User: The target is a transcriptional repressor from a Clostridiales bacterium.

Target sequence: MRYSKQRESIMEAVRSHDGHPTADQVYKTVRQNNPNISLGTVYRNLNQLAESGVLVRIPVSGSRDRFDHNTHAHFHAQCTSCGSFFDVPCDICEELTDLLERIEARTGMTVAAERVQFQKICSGCQTRQENVTVRDHKEKRRIT

Starting minibinder: SEEELKAGLLAIFREVARRFAEEGLDDNAEDPVAAFETAIRNGLSYEELLQMYKDYISETMNQ

The predicted pose of the binder on its target:
Amino acid sequence: MRYSKQRESIMEAVRSHDGHPTADQVYKTVRQNNPNISLGTVYRNLNQLAESGVLVRIPVSGSRDRFDHNTHAHFHAQCTSCGSFFDVPCDICEELTDLLERIEARTGMTVAAERVQFQKICSGCQTRQENVTVRDHKEKRRIT
Amino acid sequence: SEEELKAGLLAIFREVARRFAEEGLDDNAEDPVAAFETAIRNGLSYEELLQMYKDYISETMNQ
Repeated sequence: MRYSKQRESIMEAVRSHDGHPTADQVYKTVRQNNPNISLGTVYRNLNQLAESGVLVRIPVSGSRDRFDHNTHAHFHAQCTSCGSFFDVPCDICEELTDLLERIEARTGMTVAAERVQFQKICSGCQTRQENVTVRDHKEKRRIT
Repeated sequence: SEEELKAGLLAIFREVARRFAEEGLDDNAEDPVAAFETAIRNGLSYEELLQMYKDYISETMNQ
């Protein structure tokens, strides 16, 4: 894979996100210090990084791809509030993989690992939800 | 239709990328066609795709 300053900035942008960003989110972040970068350059670099195994591309049905800098993660959770993707912790992923392998061995079933997905409310959305709840209690007017 | 416009733009993009590679202006190491196809699958508008095409031309010709 060919190194470039643009590619390095794109990797930093991916790592800087709390969730697994879309190409558009990476683009907005990279532009902060690279105002002349094009969206096409971001797409090409993310695509190449994913094909080379430096990033993991997470396809989302009916939505834009997400990119994960943690290449060891096999399972993800999607935030039901904002749609962001997050890693399942490494030790849990190892336990889940072991369980799925045992299921395959005992039953003859085949697991489509890419279809194993989890849900949560992320910390950012949880904070927003808490702030709304506190505001509603103080106002005593409505429930959100 | 917008789908026909996108398909036409992709065909043009493929031909331009091929010609750039032939002329030594682009070695296709980043696989610009695959990235453009990914952008289409991700639902970028025709206007966004057209801007990506124009940027690709400008960036490649100025390299």

All structures and outcomes here are computer predictions, not laboratory measurements.

The first step is Asp27Ala + Glu30Thr. Binder Asp27 forms a salt bridge with target Arg2, and binder Glu30 with target Arg7 and Arg44. What happens?

Advisor: The pair is predicted to be harmful, and no reliable pose emerges. Removing two acids from an arginine-rich patch probably costs attraction, though neither change can be blamed individually.

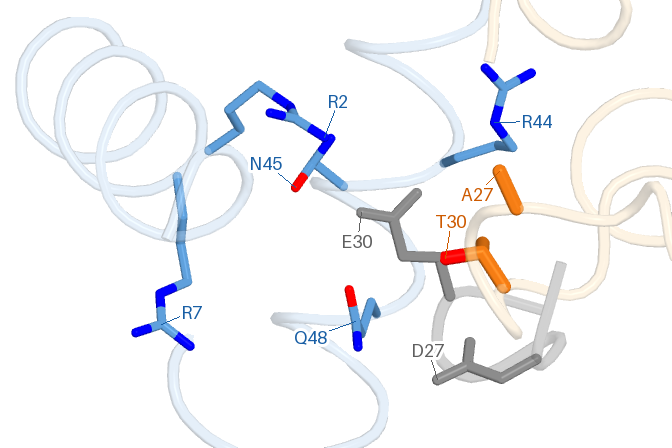
Asp27Ala + Glu30Thr near target Arg2, Arg7 and Arg44, with old side chains gray, new ones orange and target residues blue. In every panel, a dashed line is a polar contact in that particular model; a bond that most other predictions lack is treated as absent in the text.

User: What about Tyr56Gln + Glu59Arg in helix 3? Binder Tyr56 grazes target Arg44, while Glu59 pairs with that arginine and hydrogen-bonds to target Ser38 and Thr41.

Advisor: Predicted binding is about the same, so the starting design remains the running best. The binder docks differently, and neither new residue keeps a steady contact, so this says little about their value in the original pose.

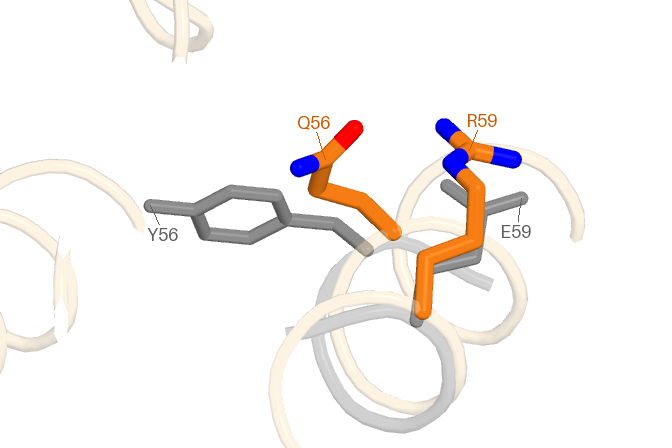
Tyr56Gln + Glu59Arg, with the old binder overlaid on the new pose and no target residue near enough to draw.

User: And Asn42Phe? In helix 2, binder Asn42 rests against target Arg64 and Asp65 and hydrogen-bonds to both.

Advisor: This variant is less likely to bind, by the model, and its placement is uncertain. A bulky ring without hydrogen-bonding groups probably suits this polar target loop poorly.

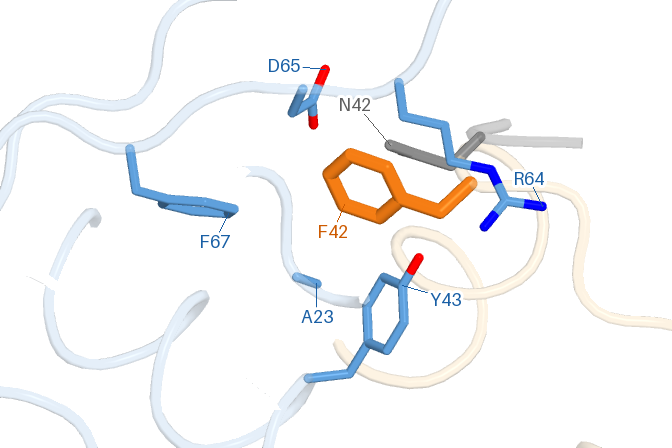
Asn42Phe, overlaid on the earlier pose, near target Tyr43, Arg64 and Asp65.

User: Glu30Asp shortens the binder acid that bridges target Arg7 and Arg44. Does that matter?

Advisor: It is predicted to be harmless, with no gain to carry forward. Asp30 keeps the bridge to target Arg44 but not Arg7, and binder Asp27 loses target Arg2. Those two bridges seem dispensable here.

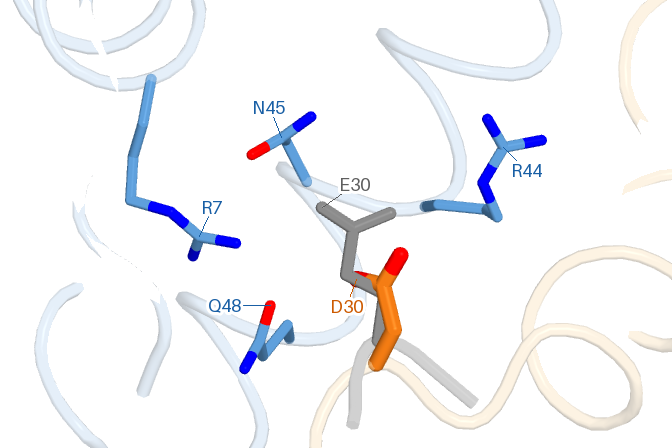
Glu30Asp beside target Arg7 and Arg44.

User: Next is Ala35Gln. Binder Ala35, in helix 2, sits against target Tyr43 and Arg44.

Advisor: The design is predicted to bind more weakly, with no dependable pose. Alanine probably lets the two helices approach closely, leaving little room for glutamine.

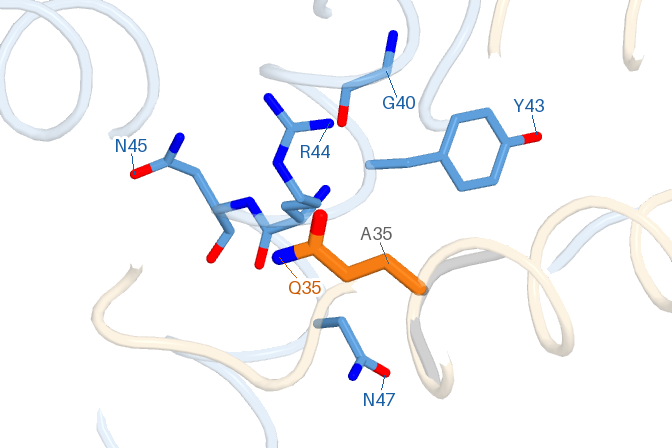
Ala35Gln, overlaid on the earlier pose, near target Tyr43 and Arg44.

User: One helical turn along, binder Ala39 also lies against target Tyr43. How does Ala39Ser fare?

Advisor: It is predicted to bind worse, and the model cannot place it with certainty. Serine is small, but its hydroxyl may be costly to bury against the ring, and it favors helices less than alanine does.

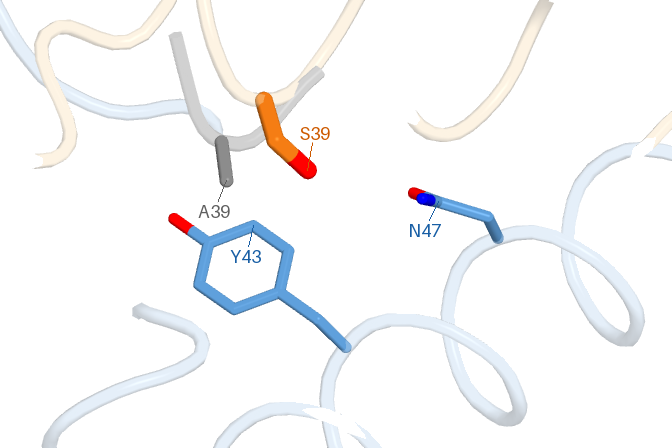
Ala39Ser near target Tyr43 and Asn47.

User: What does Asn42Asp do to the binder residue that hydrogen-bonds to target Arg64 and Asp65?

Advisor: It is predicted to be helpful and becomes the running best. Asp42 touches and hydrogen-bonds to target Tyr43 while keeping its contacts with Arg64. Elsewhere, binder Met52 gains target Leu39, and binder Glu30 loses target Arg7. The tyrosine bond and the neighboring positive arginine plausibly outweigh repulsion from target Asp65.

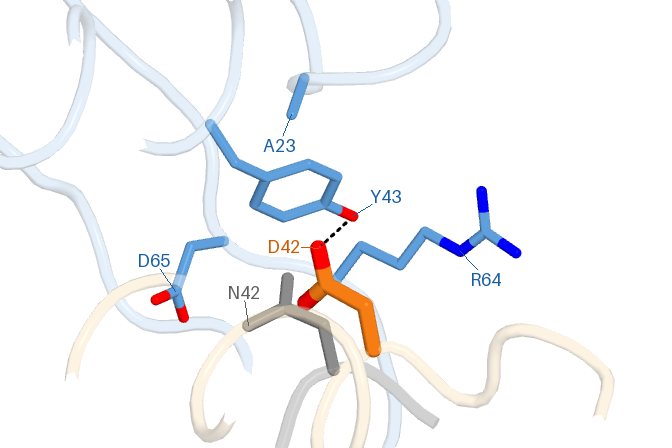
Asn42Asp among target Tyr43, Arg64 and Asp65.

User: Now Leu44Phe + Glu59Ile. Binder Leu44, in a loop, leans on target Tyr43, and binder Glu59 bonds with target Ser38 and Arg44.

Advisor: Together they are predicted to be very harmful, leaving no credible pose. Isoleucine cannot make glutamate's polar bonds, and phenylalanine may crowd the tyrosine, but their effects cannot be separated.

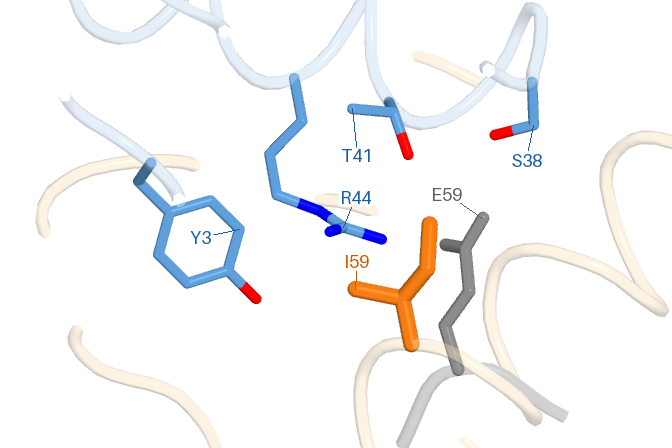
Glu59Ile near target Ser38, Thr41 and Arg44.

User: And Leu44Glu alone, replacing that same binder leucine against target Tyr43?

Advisor: The model makes it less likely to bind. Glu44 does hydrogen-bond to target Tyr43 and pair with Arg64. However, the pose shifts, breaking backbone hydrogen bonds from binder Ala29 to target Gln48 and from binder Asp42 to target Arg64. The new bonds apparently fail to repay the disturbance.

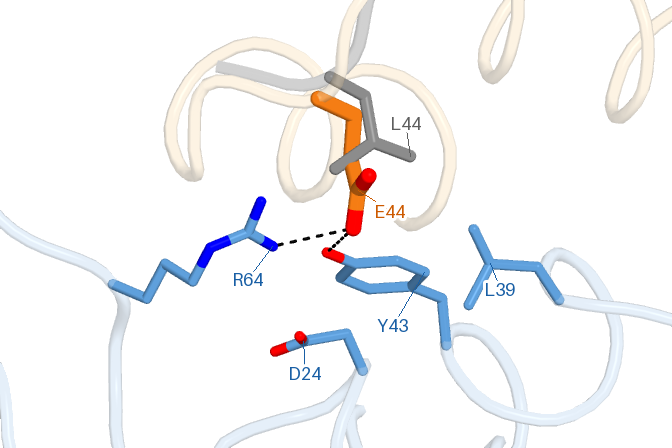
Leu44Glu near target Tyr43 and Arg64.

User: Take Glu30Asp + Ala35Val. Binder Glu30 pairs with target Arg44, and binder Ala35 nestles against target Tyr43 and Arg44.

Advisor: This is predicted to bind much worse, without a trustworthy pose. Glu30Asp was tolerated alone, albeit before Asn42Asp, so suspicion falls on valine. Like glutamine, it may be too large for this spot.

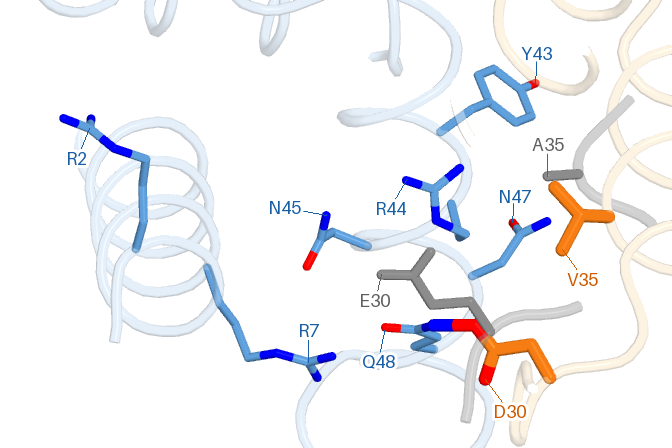
Glu30Asp + Ala35Val near target Tyr43, Arg44 and Gln48.

User: How about Ala39Tyr + Asp42Tyr? Both binder residues touch target Tyr43, and Asp42 hydrogen-bonds to it and to Arg64.

Advisor: The design is far less likely to bind, by the model, and no convincing pose appears. Two large rings probably overcrowd the area while removing aspartate's charge, though each one's share is unknown.

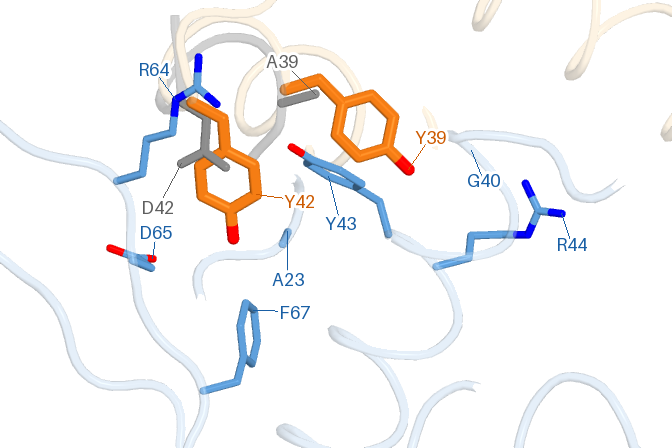
Ala39Tyr + Asp42Tyr around target Tyr43, Arg64 and Asp65.

User: Glu30Gly removes the binder side chain that forms a salt bridge with target Arg44. What follows?

Advisor: The design is predicted to bind more tightly and takes over as the running best. Gly30 only brushes target Arg44 and Gln48, while binder Ala29 switches its backbone hydrogen bond from Gln48 to Arg44. Glycine's flexibility may let the start of helix 2 settle better; evidently this position needs no acid.

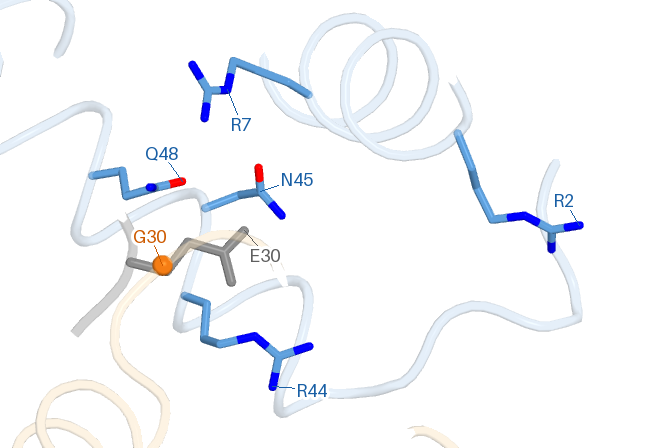
Glu30Gly near target Arg44 and Gln48.

User: Then comes Pro32Asp + Ala34Met in helix 2. Binder Pro32 has only a glancing contact with target Arg44, as does binder Ala34 with target Asn47.

Advisor: The pair is predicted to bind better, and both changes join the running best. Asp32 forms a salt bridge with target Arg44, while Met34 still just skims Asn47. Binder Asp31 now touches target Arg44 and hydrogen-bonds to Gln48, although binder Ala29 and Glu59 lose their bonds to Arg44. A better-placed acid is a plausible explanation, but neither change is tested alone.

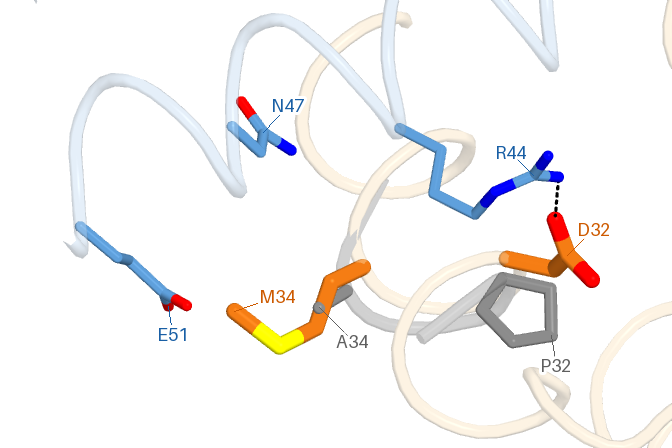
Pro32Asp + Ala34Met near target Arg44, Asn47 and Glu51.

User: What about Asp42Asn on this background? Binder Asp42 hydrogen-bonds to target Tyr43 and touches Arg64, close to the like-charged Asp65.

Advisor: The reversal is predicted to be harmful. Asn42 regains hydrogen bonds to target Asp65 but lets go of Tyr43. This supports the inference that an acid engaging the tyrosine is worth more than pairing with Asp65.

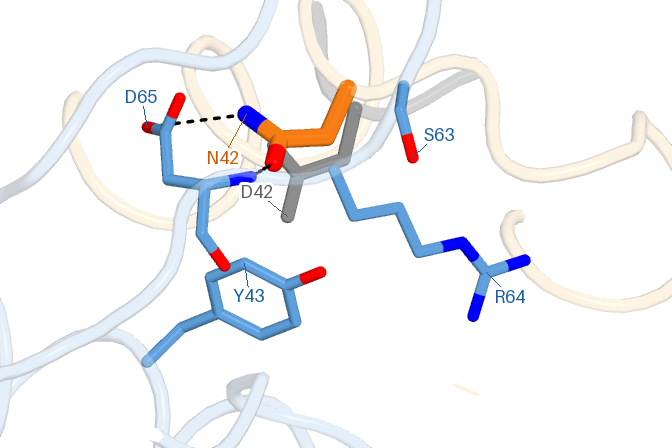
Asp42Asn among target Tyr43, Arg64 and Asp65.

User: And Leu44Glu in the present running best, where binder Leu44 only lightly touches target Leu39, Tyr43 and Arg64?

Advisor: It is predicted to bind far more weakly. Glu44 again bonds with target Tyr43 and Arg64, but now lies near target Asp24. Binder Asp42 and Met52 gain contacts with target Asp65 and Gly40, respectively. Repulsion from Asp24 may add to the cost of replacing a nonpolar side chain, though the contacts do not fully explain so large a drop.

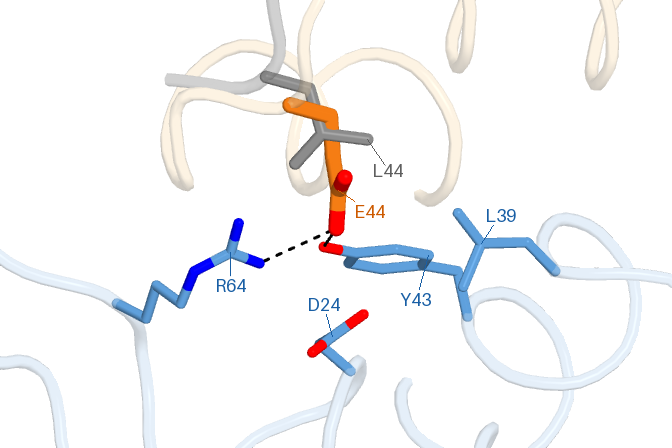
Leu44Glu near target Asp24, Tyr43 and Arg64.

User: What of Asn28Gln? Binder Asn28, in the loop before helix 2, hardly reaches target Gln48.

Advisor: This change is predicted to be helpful and is kept. Gln28 hydrogen-bonds to target Gln48 and lies against Arg2 and Arg44. One extra methylene probably gives the amide the reach it lacked.

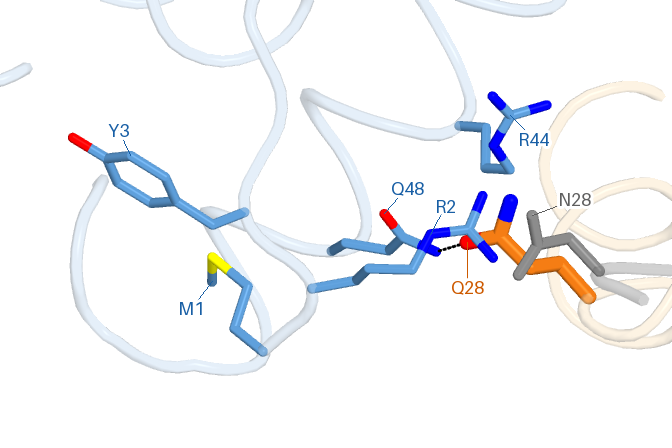
Asn28Gln near target Arg2, Arg44 and Gln48.

User: Which design is best overall, and what does this target want?

Advisor: The best carries Asn28Gln + Glu30Gly + Pro32Asp + Ala34Met + Asn42Asp. It is predicted to bind far better than the starting design, with a confidently modelled interface.

Final sequence: SEEELKAGLLAIFREVARRFAEEGLDDQAGDDVMAFETAIRDGLSYEELLQMYKDYISETMNQ

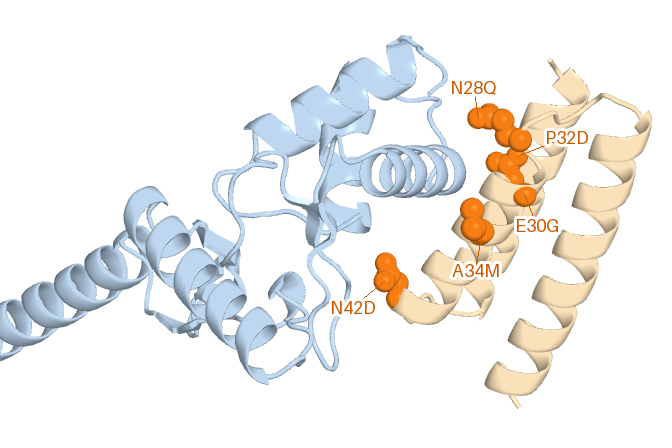
The final complex, with the target pale blue, the binder pale orange and side chains that differ from the start as orange spheres.

The predictions favor a binder whose helix 2 fits closely against target Tyr43 and Arg44. That means alanine at binder positions 35 and 39, aspartate at 42 to engage target Tyr43 and Arg64, and leucine at 44 beside the tyrosine.

Around target Arg2, Arg44 and Gln48, they favor glutamine at binder position 28 and flexible glycine at 30. Binder Asp27, Asp31 and Asp32 supply further polar contacts, although their individual worth is untested. Binder Thr38 bonds to target Asn47, and helix 3 reaches target Leu39 through Met52 and Ser38 through Asp55 and Glu59.

The predictions argue against larger or polar side chains at binder positions 35 and 39, aromatic rings at 42, and glutamate at 44, even when it gains a salt bridge.